The target is a DtxR family iron (metal) dependent repressor from Eubacteriales.

Target sequence: MDNNTITPSLENYLKTIYLLHKADSSVRLIDIAERMSVSKPSANRAVAELSEKGFVEHEKFGPIRLTDQGIATAQKLLAKFDTIKRFLMNVLKLSEALAVSEACVLEHTIQDVTLNQMAALI

Starting nanobody, numbered sequentially along the chain: EVQLVESGGGLVQPGGSLRLSCAASGRTVNAYTMGWFRQAPGKGRELVASISWDGGSTYYPDSVEGRFTISRDNAKRMVYLQMNSLRAEDTAVYYCAAILLFGNGGGYRYWGQGTQVTVSS

Co-folded model of the target and the binder:
Amino acid sequence: MDNNTITPSLENYLKTIYLLHKADSSVRLIDIAERMSVSKPSANRAVAELSEKGFVEHEKFGPIRLTDQGIATAQKLLAKFDTIKRFLMNVLKLSEALAVSEACVLEHTIQDVTLNQMAALI
Amino acid sequence: EVQLVESGGGLVQPGGSLRLSCAASGRTVNAYTMGWFRQAPGKGRELVASISWDGGSTYYPDSVEGRFTISRDNAKRMVYLQMNSLRAEDTAVYYCAAILLFGNGGGYRYWGQGTQVTVSS
């Protein structure tokens, strides 16, 4: 599973589903589409792919639920995003808007060694 | 769908304190990172505090660190800014805002109407 990576786009969907789940007991497709600023059909395709890969479960017309694998993966991705964002804001003194934008890009490509060095400097 | 309404602004003496409140509505609002911005006349908007969705991470610029504290109560859908040791340069309109993560654009998507804070001797 750790070597069966998903695309950056699907990673963003998975993190979004996780945050929505924590904010509300029921995750709906329209909530995902709204937060991601995409169409419902696009969100539906992403959810279907995440379901096929074992990260979520989505019964027709039912809520979207995270699997244990989905929760674990989302938590790792969010920790990585948070480390990068905190480094950019606290060490490089970037604005929050820019730090969020840059962290969203860097989290998909940055190597663990770089991330660890970032964390050490916070 | 997300609506933010600030309150608690007013006139205060230097060295005084105020607590700003932001009432948030919307099904997904607790998933957002929340921030307080201020805008003094003739200046751009400046972030003065932000807090992660679960309250676990906060950020303050040097200009307010140690004087301002952001907090949130997700059960009540409220975000607060406690402002202590106020100075004349803190005079501004203060805005509550919700930042969009993991979507198009990296900027704040939802903003309140603002509340005036005036610090005068």

All structures and outcomes described here are computed predictions, and none has been measured.

## Step 1: L101D

The CDR3 edit L101D ranks far higher than the starting design and becomes the reference, the design on which further edits are made. The binder's Leu101 lies against target Phe81 and Val100. Aspartate keeps the Phe81 contact, gives up Val100 and forms a salt bridge with target Lys85. This charge pairing probably outweighs both the lost nonpolar contact and the proximity of the negatively charged target Glu96.

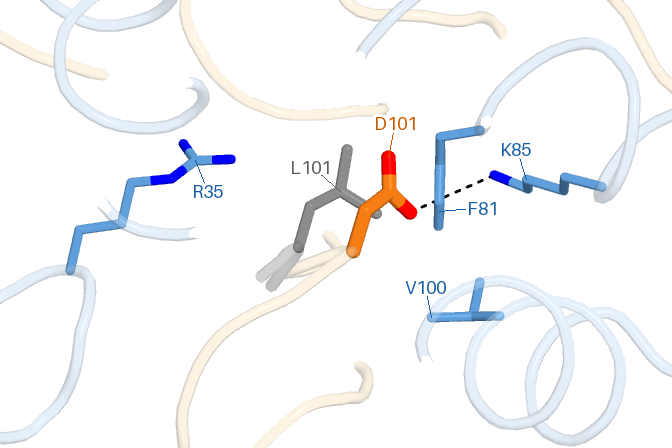
L101D near target Arg35, Phe81, Lys85 and Val100, with the old side chain gray, the new one orange and target residues blue. Only one of the repeated predictions is pictured each time, with dashes for its possible hydrogen bonds; a bond that most other predictions lack is treated as absent in the text.

## Step 2: I99L+L100A+G106D

Predicted affinity is higher with I99L+L100A+G106D, and all three CDR3 edits enter the reference. Like the residues they replace, Leu99 rests on target Glu96 and Ala100 on target Arg35. Position 106 makes no lasting contact as either glycine or aspartate. The contacts do not explain the gain, and no single edit can be credited.

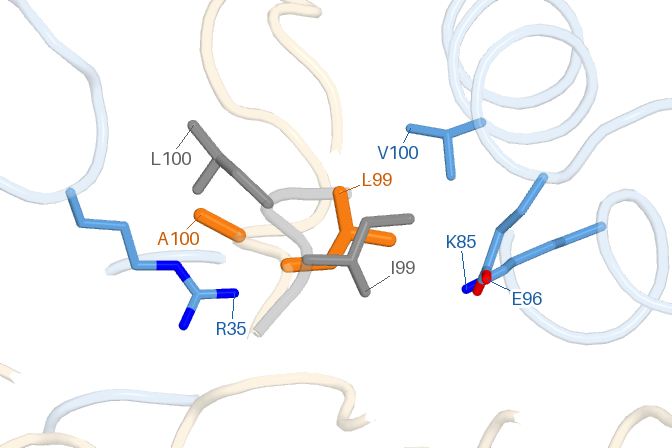
I99L+L100A with target Arg35, Lys85, Glu96 and Val100.

## Step 3: G105L

G105L is predicted to be tolerated, with about the same rank, and the reference is unchanged. Glycine at this CDR3 position has no stable partner, and leucine only grazes target Val100, Ser101 and Cys104, perhaps burying too little surface to matter.

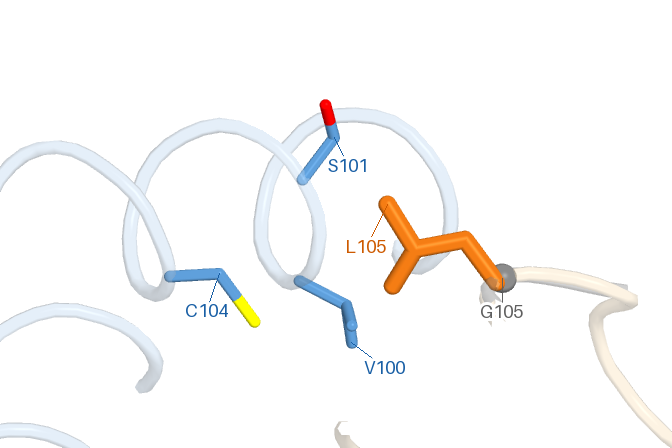
G105L beside target Val100, Ser101 and Cys104.

## Step 4: Y32L+L99V+R109K

Y32L+L99V+R109K makes the design far less likely to bind, by the model, and is discarded. In the reference, CDR1 Tyr32 brushes target Arg35, Leu99 meets target Glu96, and CDR3 Arg109 hydrogen-bonds to target Ser37 and the backbone of Glu34 and Arg35. The variant cannot be placed reliably on the target, so its contacts and the cause of the drop are unknown.

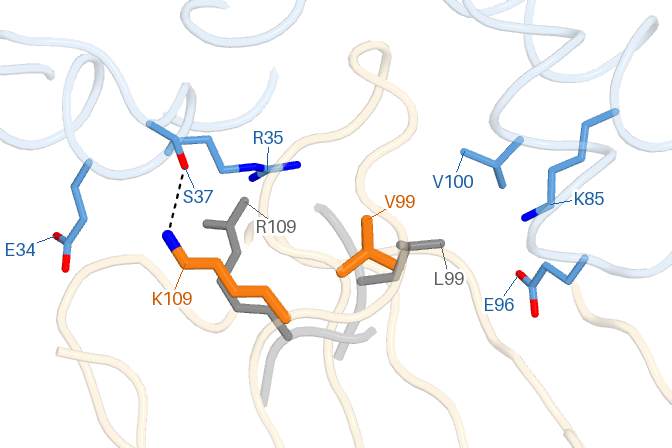
R109K+L99V with target Glu34, Arg35, Ser37, Lys85, Glu96 and Val100.

## Step 5: T58I

The CDR2 edit T58I leaves predicted affinity essentially unchanged and is not adopted. Threonine and isoleucine both make only marginal contact with target Asn90, which suggests that this side chain contributes little to the interface.

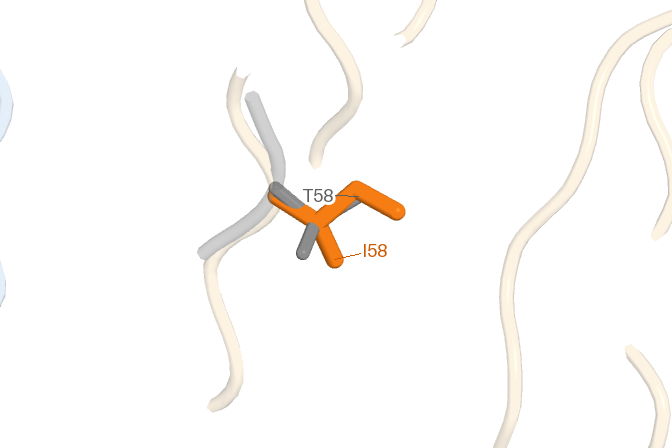
T58I, with no target residue near enough to be drawn.

## Step 6: T33Y+Y108F+Y110R

T33Y+Y108F+Y110R is expected to reduce affinity sharply, so the reference stands. In CDR3, Tyr108 and Tyr110 hydrogen-bond to target Glu96 and Glu34, respectively, whereas neither replacement holds a contact. CDR1 position 33 only skims the target, even as tyrosine. The binder's Asp101 also switches its salt bridge from target Lys85 to Arg35. Disruption of this polar network is a plausible cause, although the edits cannot be separated here.

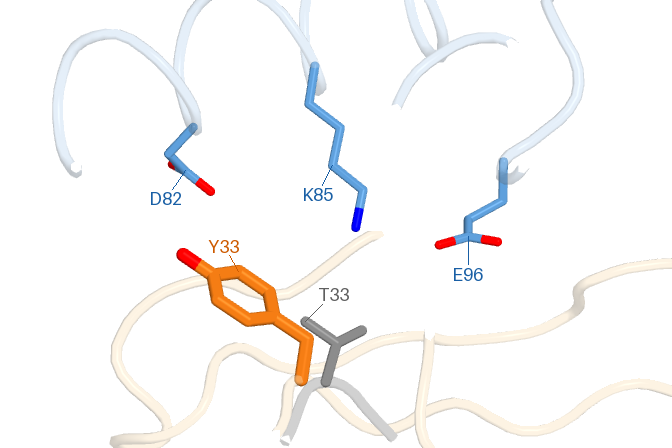
T33Y near target Asp82, Lys85 and Glu96.

## Step 7: S50N+N104P+G105L

S50N+N104P+G105L is predicted to be advantageous and is carried forward as the new reference. In CDR2, Asn50 preserves serine's hydrogen bond to target Glu96. In CDR3, Pro104 trades a hydrogen bond to the backbone of target Met36 for packing against Met36 and Ser37, while Leu105 settles on target Ser101. The binder's Tyr32, Asp101 and Phe102 add packing with target Arg35, Lys85 and Thr16, respectively.

Proline restricts backbone motion and may hold the loop in a shape that fits this surface. Because G105L alone is neutral in step 3, the gain appears to require at least one of the other edits.

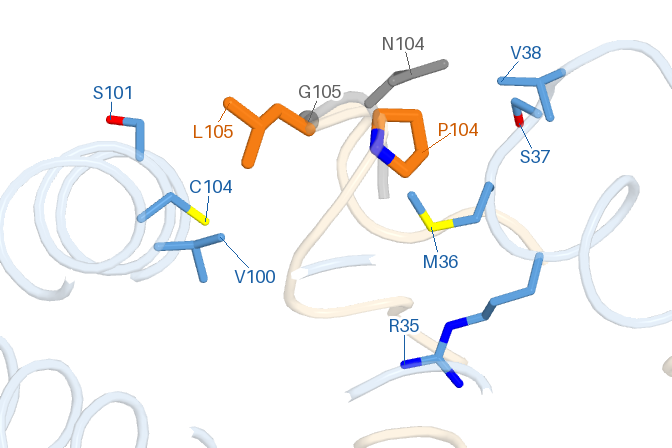
N104P+G105L with target Arg35, Met36, Ser37, Val38, Val100, Ser101 and Cys104.

## Step 8: Y59I

With Y59I in CDR2, the design ranks lower, and tyrosine is retained. Isoleucine keeps the contact with target Met89 and adds Arg86, but the binder's Tyr32 and Asp101 lose their packing on target Arg35 and Lys85. The local contacts do not explain the decline, a reminder that an added contact need not improve a design.

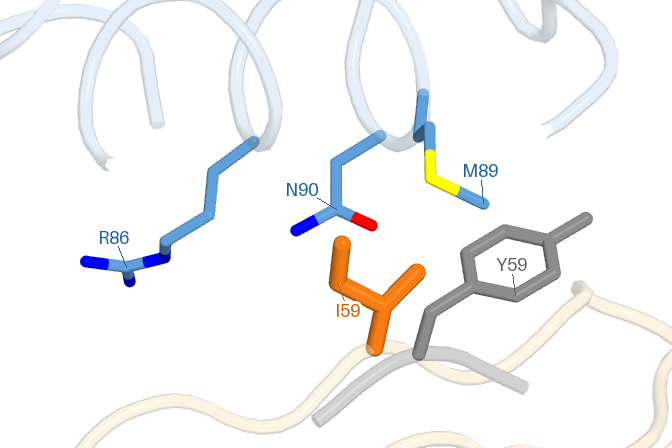
Y59I beside target Arg86, Met89 and Asn90.

## Step 9: T28V+T33A+Y59R

Predicted affinity is far lower for T28V+T33A+Y59R, which is set aside. In the reference, CDR1 Thr28 sits against target Leu20 and Asp31, Thr33 lightly touches target Lys85 and Glu96, and Tyr59 covers target Met89. No dependable complex is predicted for the variant. Arginine may be a poor fit near nonpolar Met89 and positive Arg86 on the target, but there are no new contacts to test that idea.

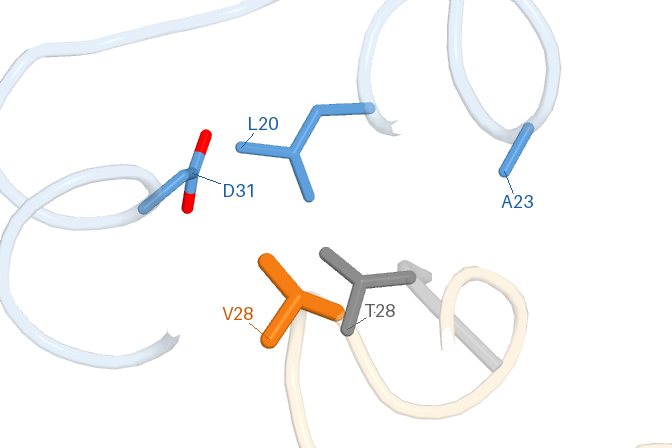
T28V near target Leu20, Ala23 and Asp31.

## Step 10: Y108F

Y108F alone is expected to reduce affinity and is not kept. Phenylalanine still lies against target Glu96 but lacks the hydroxyl through which tyrosine hydrogen-bonds to it. Some packing elsewhere also lapses, including that of binder Pro104 on target Ser37. Since the side chains differ only by the hydroxyl, its bond to Glu96 probably matters, and its loss may contribute to the drop in step 6.

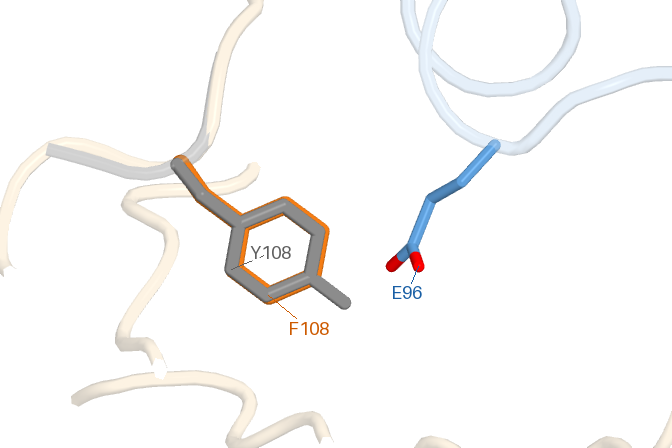
Y108F beside target Glu96.

## Step 11: F102N+G103H+P104M

The CDR3 variant F102N+G103H+P104M is less likely to bind, by the model, and the reference remains. Phe102 nestles among target Asn12, Lys15, Thr16, Leu19, Leu78 and Phe81, whereas asparagine only skims target Arg35, Met36 and Cys104. Position 103 stays marginal, and Met104 loses proline's packing. A small amide seems a poor substitute for a ring in this partly nonpolar pocket, though the other edits may share responsibility.

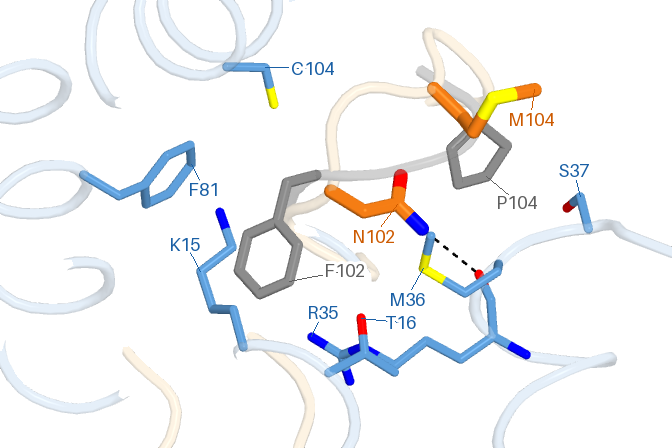
F102N+P104M with target Lys15, Thr16, Arg35, Met36, Ser37, Phe81 and Cys104.

## Step 12: S57D+Y59V+F102Q

S57D+Y59V+F102Q is predicted to be severely damaging and is dropped. CDR2 Ser57 hydrogen-bonds to target Asp82, and aspartate replaces that bond with a close approach of two negative charges. Val59 still reaches target Met89, but Gln102 makes only glancing contacts where phenylalanine packs. Both charge repulsion and a poorly filled pocket could contribute.

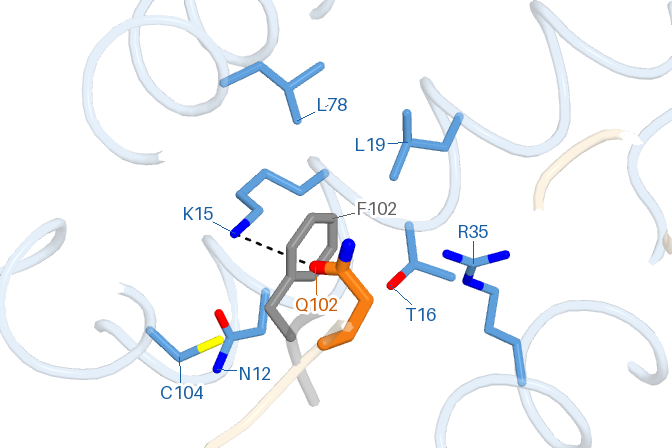
F102Q among target Asn12, Lys15, Thr16, Leu19, Arg35, Leu78 and Cys104.

## Step 13: T58I+Y59W+A100I

T58I+Y59W+A100I ranks far lower than the reference, which is kept. Ile58 has no persistent contact, Trp59 stays on target Met89 and gains a hydrogen bond to Asn90, and Ile100 still meets target Arg35. The binder's Tyr32, Asp101 and Pro104 each lose some packing. The bulkier side chains may disturb the seating of the loops, but the contacts do not account for so large a drop.

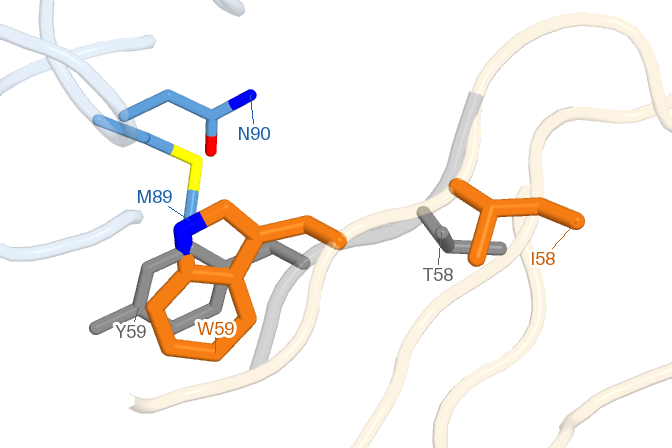
Y59W+T58I beside target Met89 and Asn90.

## Step 14: W53D+F102H+R109K

For W53D+F102H+R109K, predicted affinity is much lower, and none of the edits is retained. CDR2 Trp53 spreads across target Tyr18, Leu19 and Lys22, whereas aspartate offers only a salt bridge to Lys22. His102 loses the pocket contacts and just reaches target Cys104. Lys109 keeps the bonds to target Glu34 and Ser37 but not to the Arg35 backbone. The binder also shifts on the target, and the new salt bridge apparently cannot offset the combined losses.

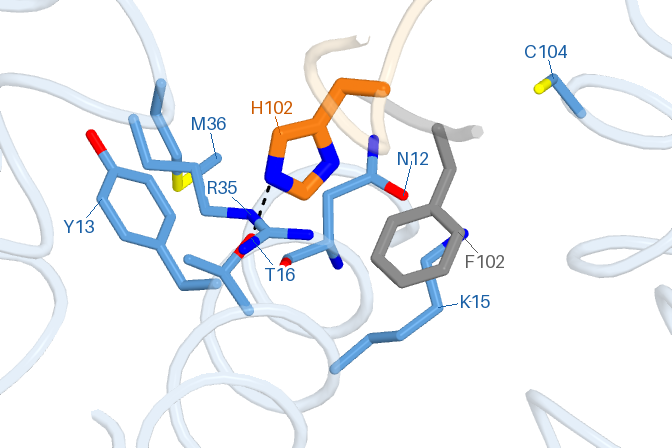
F102H with target Asn12, Tyr13, Lys15, Thr16, Arg35, Met36 and Cys104.

## Step 15: Y32Q+P104H+R109H

By the model, Y32Q+P104H+R109H is much less likely to bind, leaving the reference in place. The binder's Tyr32, Pro104 and Arg109 all engage the target stretch from Glu34 to Ser37, where a helix gives way to a loop. Replacing them together may release that stretch, but the variant's placement is too uncertain to show new contacts.

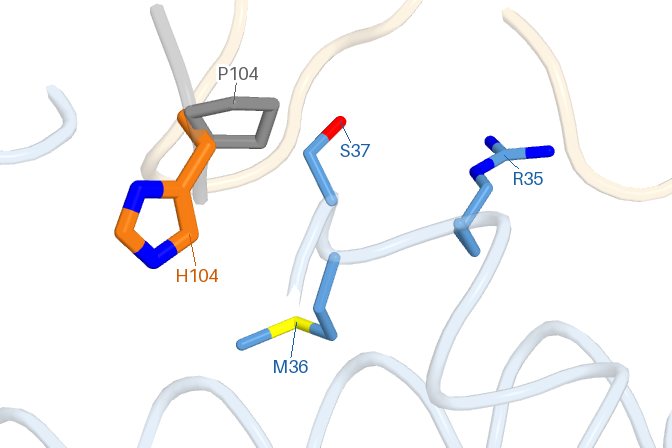
P104H near target Arg35, Met36 and Ser37.

## Step 16: A31F+S57Q+L105S

A31F+S57Q+L105S is expected to reduce affinity greatly and is not carried forward. In the reference, CDR1 Ala31 fits against target Leu19 while its backbone hydrogen-bonds to target Arg35. Ser57 engages target Asp82 and Arg86, and Leu105 meets target Ser101. The model finds no convincing arrangement for the variant, so crowding by the larger residues at 31 and 57 is only a possibility.

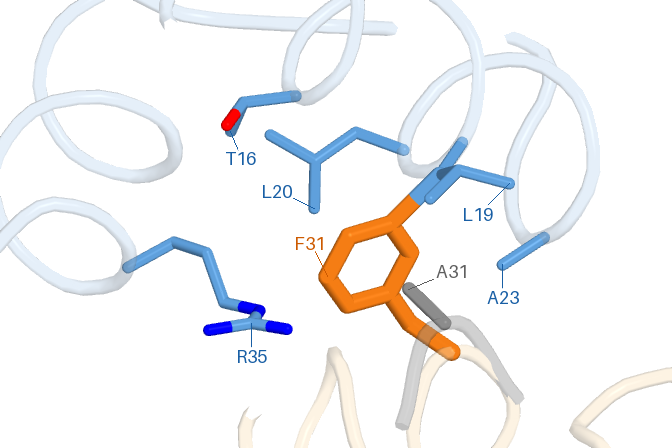
A31F with target Thr16, Leu19, Leu20, Ala23 and Arg35.

## Step 17: R27H+F102K+L105T

R27H+F102K+L105T ranks far lower and is discarded. CDR1 Arg27 forms salt bridges with target Asp24 and Asp31, which histidine still touches without pairing charges. Lys102 leaves the pocket for target Met36, Thr105 has no steady partner, and Pro104 loses its packing. Weaker charge pairing and an unseated CDR3 are both plausible causes.

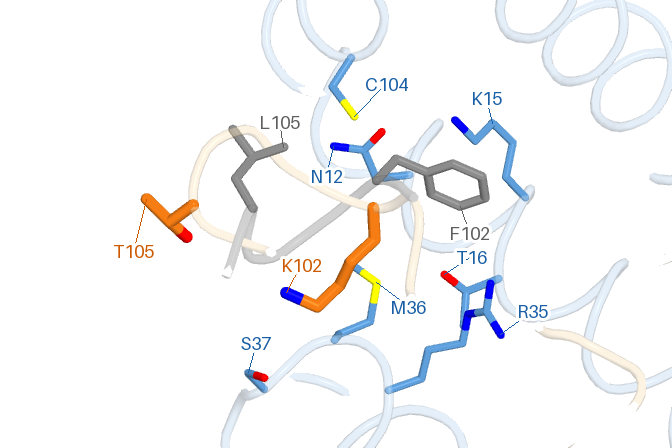
F102K+L105T with target Asn12, Lys15, Thr16, Arg35, Met36, Ser37 and Cys104.

## Final design

The best design overall is the reference from step 7. It carries S50N+I99L+L100A+L101D+N104P+G105L+G106D, ranks far higher than the start and has a confidently predicted interface.

Final sequence: EVQLVESGGGLVQPGGSLRLSCAASGRTVNAYTMGWFRQAPGKGRELVANISWDGGSTYYPDSVEGRFTISRDNAKRMVYLQMNSLRAEDTAVYYCAALADFGPLDGYRYWGQGTQVTVSS

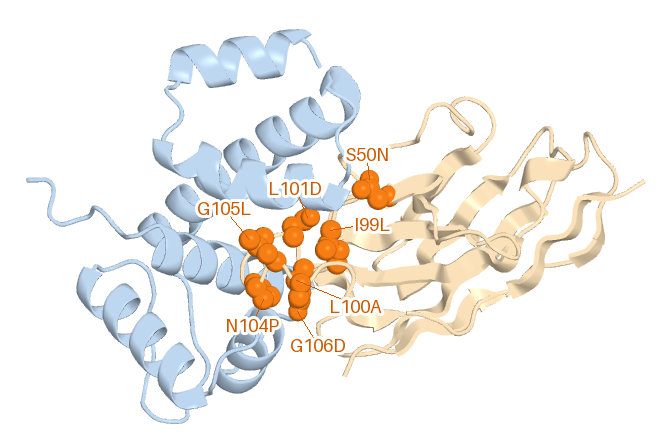
The whole final complex, with the target pale blue, the binder pale orange and side chains that differ from the start as orange spheres.

## What the predictions favor

The clearest preferences come from single edits. The predictions favor aspartate over leucine at binder position 101, facing target Lys85. They also favor tyrosine over phenylalanine at 108, where the hydroxyl bonds to target Glu96, and over isoleucine at 59, against target Met89.

Evidence from grouped edits is less direct. It supports Phe102 in the pocket lined by target Leu19, Leu78 and Phe81, Trp53 over target Tyr18, Leu19 and Lys22, Arg27 beside target Asp24 and Asp31, and Arg109 along target Glu34 to Ser37. Asn50, Pro104 and Leu105 are favored as a set, as are Leu99, Ala100 and Asp106. Small side chains appear to suit binder positions 31, 57 and 100, while 58 tolerates isoleucine.

The predictions argue against polar or charged replacements for binder Phe102, an acidic residue facing target Asp82, removal of the Tyr108 hydroxyl, and simultaneous changes to the residues that hold target Glu34 to Ser37.